Student: The target is an SRPBCC domain-containing protein from Glutamicibacter.

Target sequence: MTRIDTTERMLNAVPERVYEALTDGAALQAWLPPAGMRAEFLALDPRPGGSFHMILHYPPGQAGLGKSTATTDEVVGHYTELVPHERVVLDVHFVNPDGSHTEAMTMSFDIALAANGTLVNFSAENPPASISASDHHVGMSQSLEQLAEYLIAQAERERG

Starting minibinder: MRDEVLRLLRRMIEDFDARAYIQFQRKISRSENPAARELFREARRKGRSQRALEALLEDIERGAGVSDDVLEAFLSALRAVQ

Predicted complex (target, then binder):
Amino acid sequence: MTRIDTTERMLNAVPERVYEALTDGAALQAWLPPAGMRAEFLALDPRPGGSFHMILHYPPGQAGLGKSTATTDEVVGHYTELVPHERVVLDVHFVNPDGSHTEAMTMSFDIALAANGTLVNFSAENPPASISASDHHVGMSQSLEQLAEYLIAQAERERG
Amino acid sequence: MRDEVLRLLRRMIEDFDARAYIQFQRKISRSENPAARELFREARRKGRSQRALEALLEDIERGAGVSDDVLEAFLSALRAVQ
Repeated sequence: MTRIDTTERMLNAVPERVYEALTDGAALQAWLPPAGMRAEFLALDPRPGGSFHMILHYPPGQAGLGKSTATTDEVVGHYTELVPHERVVLDVHFVNPDGSHTEAMTMSFDIALAANGTLVNFSAENPPASISASDHHVGMSQSLEQLAEYLIAQAERERG
Repeated sequence: MRDEVLRLLRRMIEDFDARAYIQFQRKISRSENPAARELFREARRKGRSQRALEALLEDIERGAGVSDDVLEAFLSALRAVQ
């Protein structure tokens, strides 16, 4: 049985804006890293087969938590599916301290228009066993909360 | 089988639930039937979420020659989200 960590959130934005935020580098840097962390992209090519290469930096007070080095998580992979305004799927690996890769974790974002907003589901299938399900859920949920805030701020800038 | 697919699809449209739509879309995306995936992709080009289901319904209603294996893929996905 493969573990799936999942979270979802109703967003106050149209599906086009949500999808754009899932595929734009500046947007991803603003919302994707869990609270307190910073993302650095070494490759970001949102098309089928395109590269995804991210370094997540832990804040100074949390040294020793990194999955790749004491202060970083390195995530490498590629996009497998993009359906405009509805779905983004990636297969990614964490890079272990010895340079080996974990098995593929499939990250999926699914978007559906609803009467009261846009539902987004964020799922991670087959995460490394070293990542606890509760910690991962917290981090994924923080990312979606940040996405909600990013989209509100973006909408306010466009009106202003 | 066609009638059951149409019935369940109409119910999903009438009682539209975004969570169920995501599960349905996920099931079809993972289907080993490329024609089923393509038919739903065509429907999604005509509209999103509930509108995509309406387009799919219309395409299946018009589609003399939608094969039994395509209908079976949709039936499986529709039953899983009921």

Tutor: All structures and binding effects here come from computation rather than measurement.

Student: What does the binder substitution Arg51Gly do? Arg51, in helix 4, has no steady contact with the target.

Tutor: Predicted binding is improved, and this mutant becomes the baseline. Gly51 makes no steady contact either. Binder Arg48 now rests against target His85, but the contacts offer no clear explanation.

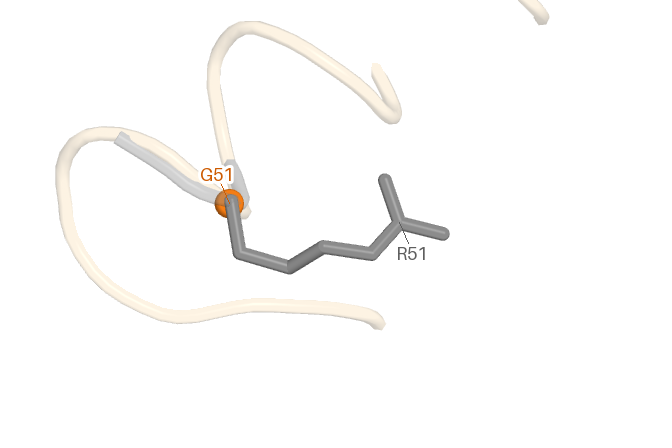
Arg51Gly, with no target residue near enough to draw; close-ups show old side chains in gray, new ones in orange and target residues in blue. These views use one predicted model apiece and draw its polar contacts as dashes; some don't hold up in repeat predictions, and the text doesn't count them.

Student: What about Gln25Lys+Arg48Ile? Gln25, in helix 2, touches target Arg87 and hydrogen-bonds to Asp110. Loop residue Arg48 contacts target Pro15, Glu16 and His85.

Tutor: Predicted affinity is higher, so both join the baseline. Lys25 forms salt bridges with target Glu86 and Asp110 and hydrogen-bonds to the backbone of Glu86 and Ile111. Ile48 keeps only the Pro15 contact. A positive charge between two carboxylates plausibly helps, though neither substitution is tested alone.

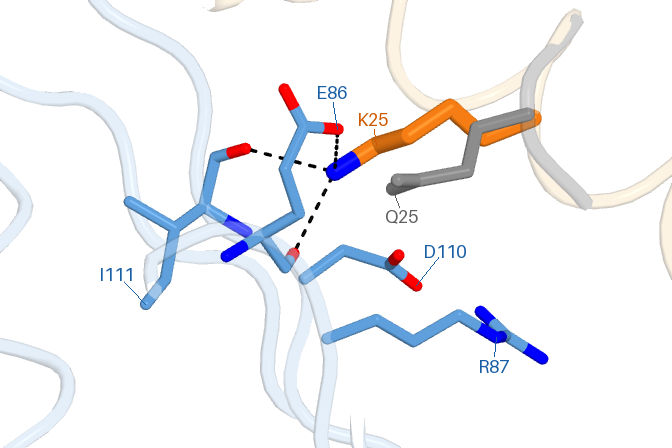
Gln25Lys with target Glu86, Arg87, Asp110 and Ile111.

Student: And Ala18Met? Ala18, in helix 2, lies against target Leu119.

Tutor: Predicted binding is greatly reduced, and the binder has no reliable placement. Methionine probably needs more room than this spot offers.

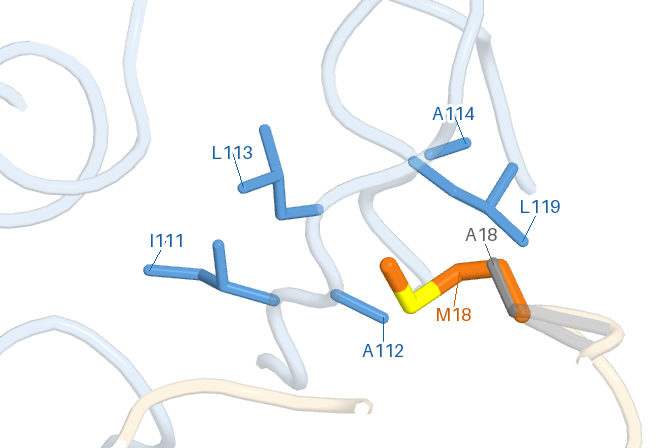
Ala18Met overlaid on the baseline pose, near target Ala112, Ala114 and Leu119.

Student: How does Phe16Glu+Arg19Lys fare? Loop residue Phe16 grazes target Leu113. Arg19, in helix 2, touches target Leu119 and forms a salt bridge with Glu8.

Tutor: Predicted affinity is much lower. Lys19 retains both partners, while Glu16 in the binder has no steady target contact. Losing the aromatic ring may matter, but the two effects cannot be separated.

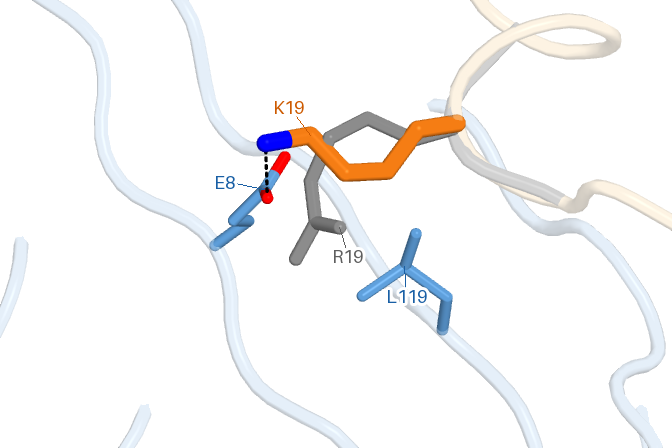
Arg19Lys with target Glu8 and Leu119.

Student: What happens with Ala18Leu+Arg19His? Both original residues touch target Leu119, and Arg19 also pairs with Glu8.

Tutor: Predicted binding is sharply reduced, with no dependable pose. Leucine may crowd position 18, as methionine seems to, although histidine could contribute too.

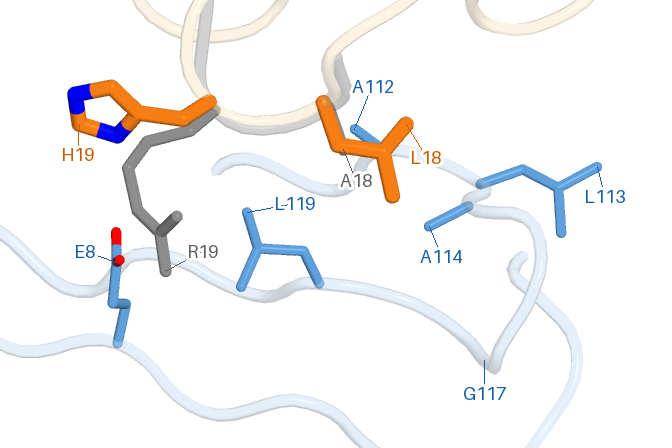
Ala18Leu+Arg19His overlaid on the baseline pose, near target Glu8, Ala114 and Leu119.

Student: And Arg41Gly+Arg44Gln, in helix 3? Arg41 has no steady target contact, while Arg44 lies against target Val83 and Glu86.

Tutor: This mutant has far lower predicted affinity. The binder sits differently, and neither new residue holds a target contact. Two positive charges disappear near an acidic surface, and glycine may loosen the helix; either could matter.

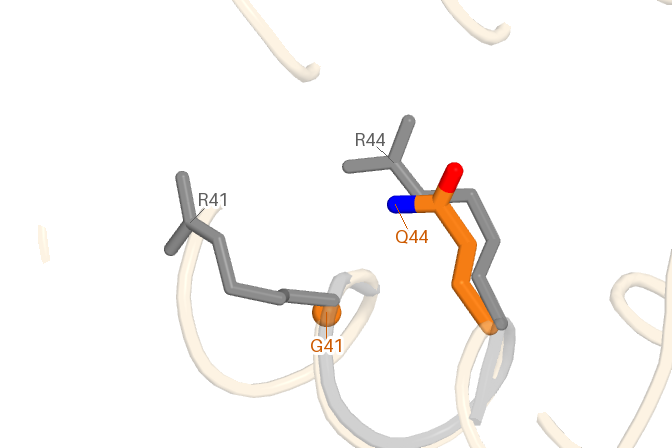
Arg41Gly+Arg44Gln with the old binder overlaid on the new pose and no target residue near enough to draw.

Student: What about Arg19His+Ser29Tyr? Arg19 contacts target Glu8 and Leu119, and Ser29, in helix 2, hydrogen-bonds to target Glu81 and Arg87.

Tutor: Predicted binding is strongly reduced. His19 keeps just a hydrogen bond to Glu8, and Tyr29 leans on Arg87 without serine's hydrogen bonds. Binder Tyr21 and Ser49 each lose an interaction with target Glu86. The cost may be spread across these polar contacts.

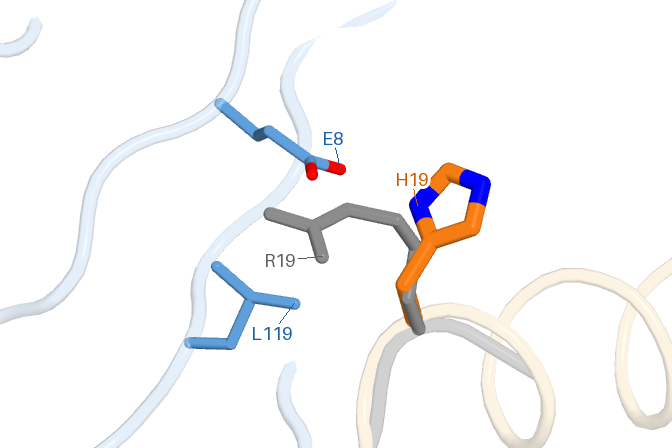
Arg19His with target Glu8 and Leu119.

Student: How about Phe16Met+Arg30Tyr? Phe16 brushes target Leu113, and Arg30, in helix 2, forms a salt bridge with target Glu125.

Tutor: Predicted affinity is much lower. Met16 has no steady target contact, and Tyr30 only skims target Thr106 and Glu125. The lost salt bridge is one candidate, but this pair cannot establish that.

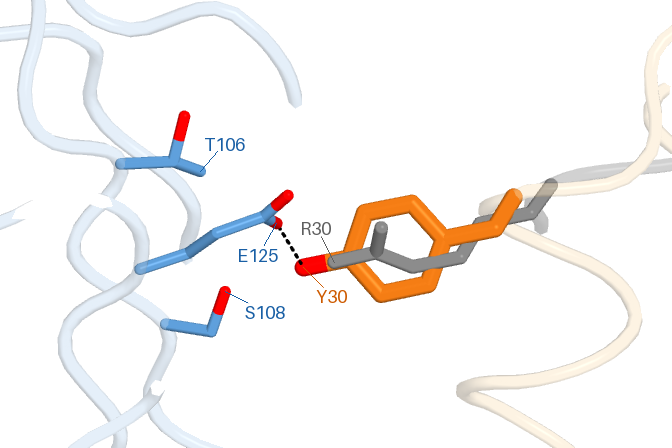
Arg30Tyr with target Thr106, Ser108 and Glu125.

Student: What does Ser29Asp do to the site where serine hydrogen-bonds to target Glu81 and Arg87?

Tutor: It greatly reduces predicted binding. Asp29 gains a salt bridge with Arg87 but brings its negative charge close to Glu81. Binder Lys25 also loses its salt bridge with target Glu86, though Arg44 gains one. A small neutral hydroxyl probably suits these oppositely charged neighbors better.

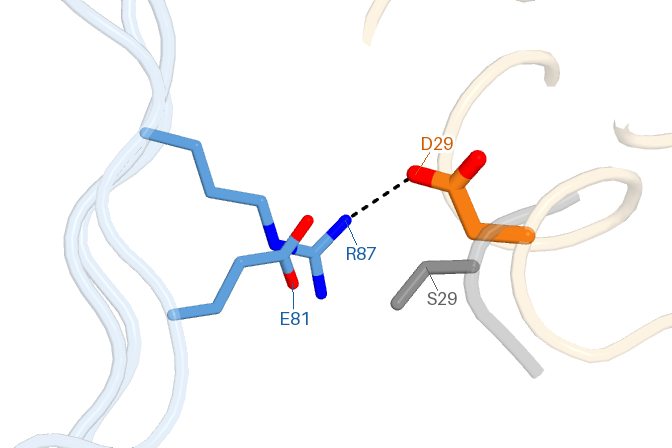
Ser29Asp with target Glu81 and Arg87.

Student: And Arg44Lys? Arg44 rests on target Val83 and Glu86.

Tutor: Predicted affinity is lower. Lys44 keeps the charge and touches the same residues, so the contacts don't account for it. Arginine's broad, flat end may simply fit better.

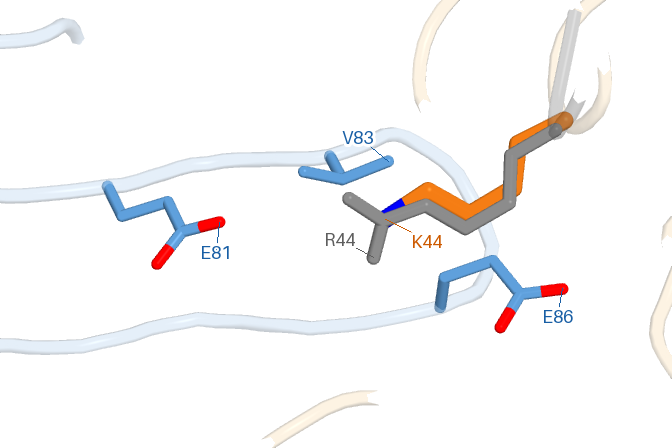
Arg44Lys with target Glu81, Val83 and Glu86.

Student: What about Ser49Tyr? This loop serine hydrogen-bonds through its backbone to target Glu86, and it touches target Leu113 and bonds to that residue's backbone.

Tutor: Predicted binding is severely reduced, and no trustworthy pose emerges. The ring is likely too bulky for a loop held so close to the target.

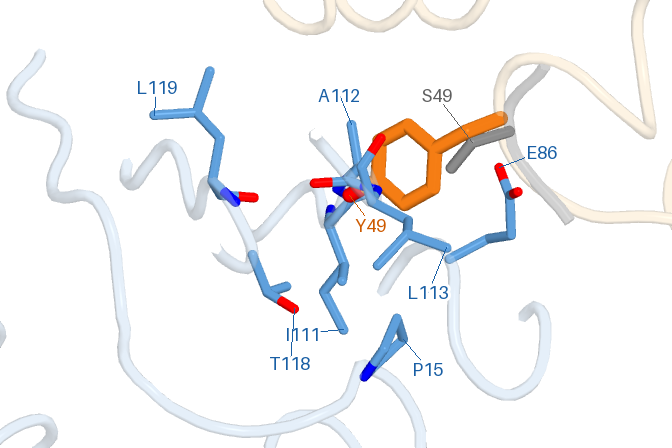
Ser49Tyr overlaid on the baseline pose, near target Pro15, Glu86 and Leu113.

Student: What does Phe16Met do alone, given phenylalanine's light touch on target Leu113?

Tutor: Predicted affinity is far lower, even though Met16 contacts target Leu113, Ala114 and Ala115. Binder Arg44 stops resting on target Glu86. Perhaps phenylalanine supports the binder's own shape. This substitution could also suffice to explain the Phe16Met+Arg30Tyr result.

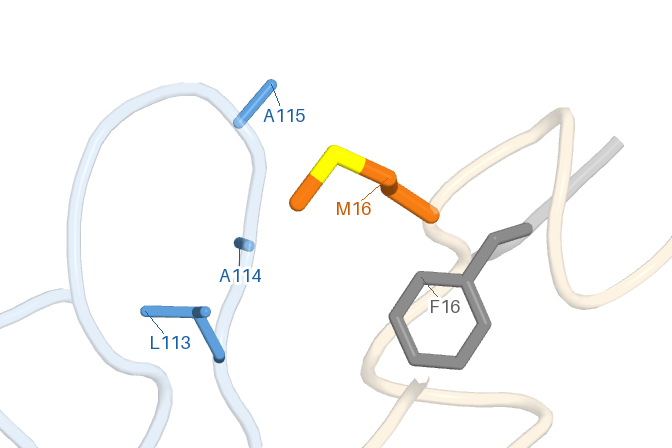
Phe16Met with target Leu113, Ala114 and Ala115.

Student: And Arg19Tyr+Lys25Met? Arg19 pairs with target Glu8 and touches Leu119. Lys25 bridges target Glu86 and Asp110 and bonds to the target backbone.

Tutor: Predicted binding is greatly reduced. Tyr19 still touches Glu8 and Leu119, and Met25 touches Asp110, but their salt bridges and backbone hydrogen bonds are gone. Neutral bulk seems a poor replacement for charge, though each position's share is unknown.

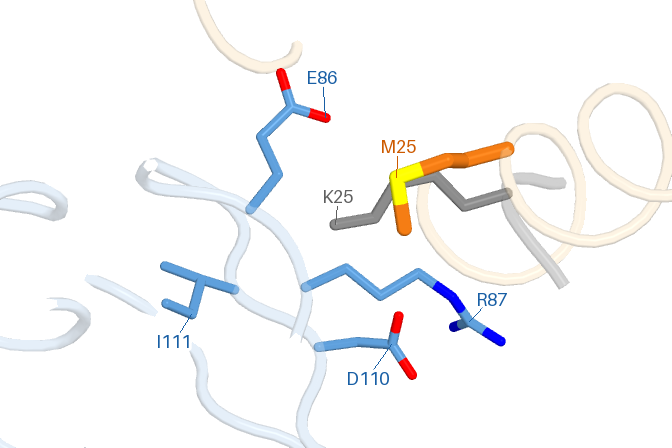
Lys25Met with target Glu86, Arg87, Asp110 and Ile111.

Student: How does Lys25Trp+Arg30Asp fare? Lys25 pairs with target Glu86 and Asp110, and Arg30 with target Glu125.

Tutor: Here predicted affinity is much lower. Trp25 lies against target Val83, Glu86 and Arg87, while Asp30 has no steady contact. Binder Tyr21 also loses its hydrogen bond to Glu86. Removing positive partners from this acidic face is the likely cost.

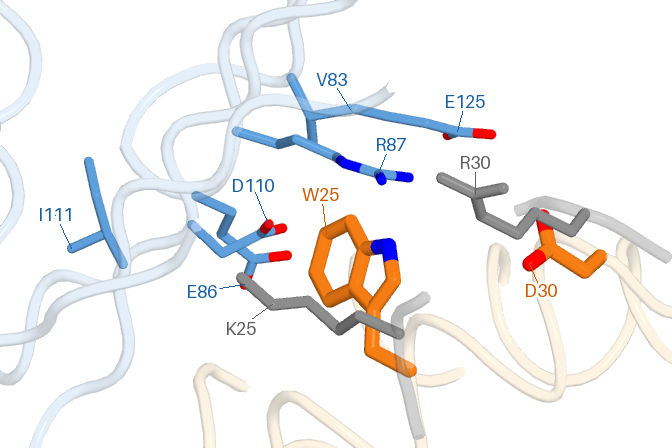
Lys25Trp+Arg30Asp with target Val83, Glu86, Arg87, Asp110 and Glu125.

Student: What about Arg26Gln, in helix 2? Arg26 forms a salt bridge with target Asp110, hydrogen-bonds to Asn121 and Ser123, and sits near Arg87.

Tutor: Predicted binding is improved, making this the baseline. Gln26 keeps only the Asn121 hydrogen bond. Binder Ala18 gains contacts with target Ala112 and Ala114, and Arg41 pairs with target Glu81. Relieving repulsion from Arg87 may outweigh the lost bonds, especially as Lys25 already pairs with Asp110.

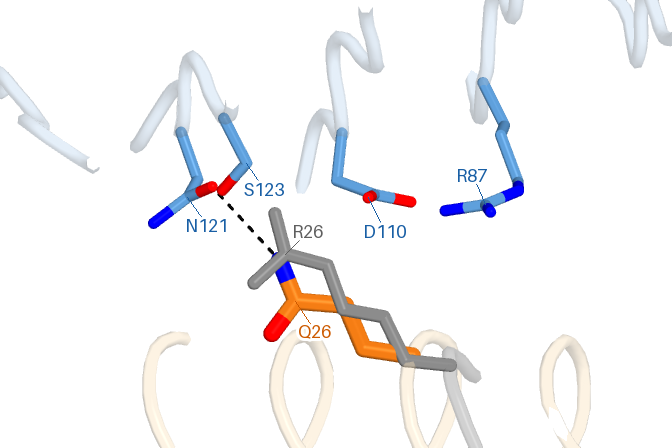
Arg26Gln with target Arg87, Asp110, Asn121 and Ser123.

Student: Which design is best overall?

Tutor: The one with Gln25Lys+Arg26Gln+Arg48Ile+Arg51Gly. Its predicted affinity is much higher than the starting design's, and its interface is modelled with confidence.

Final sequence: MRDEVLRLLRRMIEDFDARAYIQFKQKISRSENPAARELFREARRKGISQGALEALLEDIERGAGVSDDVLEAFLSALRAVQ

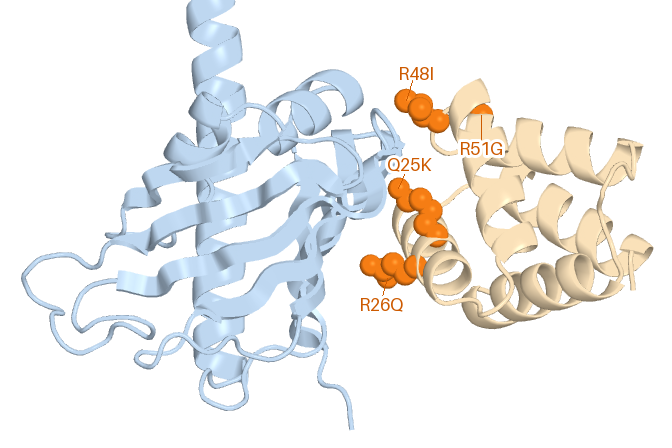
The final complex, with the target pale blue, the binder pale orange and side chains that differ from the start as orange spheres.

Student: What does this target want from a binder?

Tutor: The predictions favor positive side chains facing its acidic residues: binder Lys25 at Glu86 and Asp110, Arg19 at Glu8, Arg30 at Glu125, and Arg44 by Glu81, Val83 and Glu86. Of these positions, only 44 is changed alone, and there arginine beats lysine. Near target Arg87, they favor neutral polar residues, binder Gln26 and Ser29.

Binder Tyr21 hydrogen-bonds to target Glu86, and Ile22 supplies nonpolar contact with Ala112 and Leu119, though neither is varied. The predictions also favor keeping binder Phe16 and the small Ala18 and Ser49. They argue against bulk at 18 or 49, negative charge at 29, and positive charge at 26.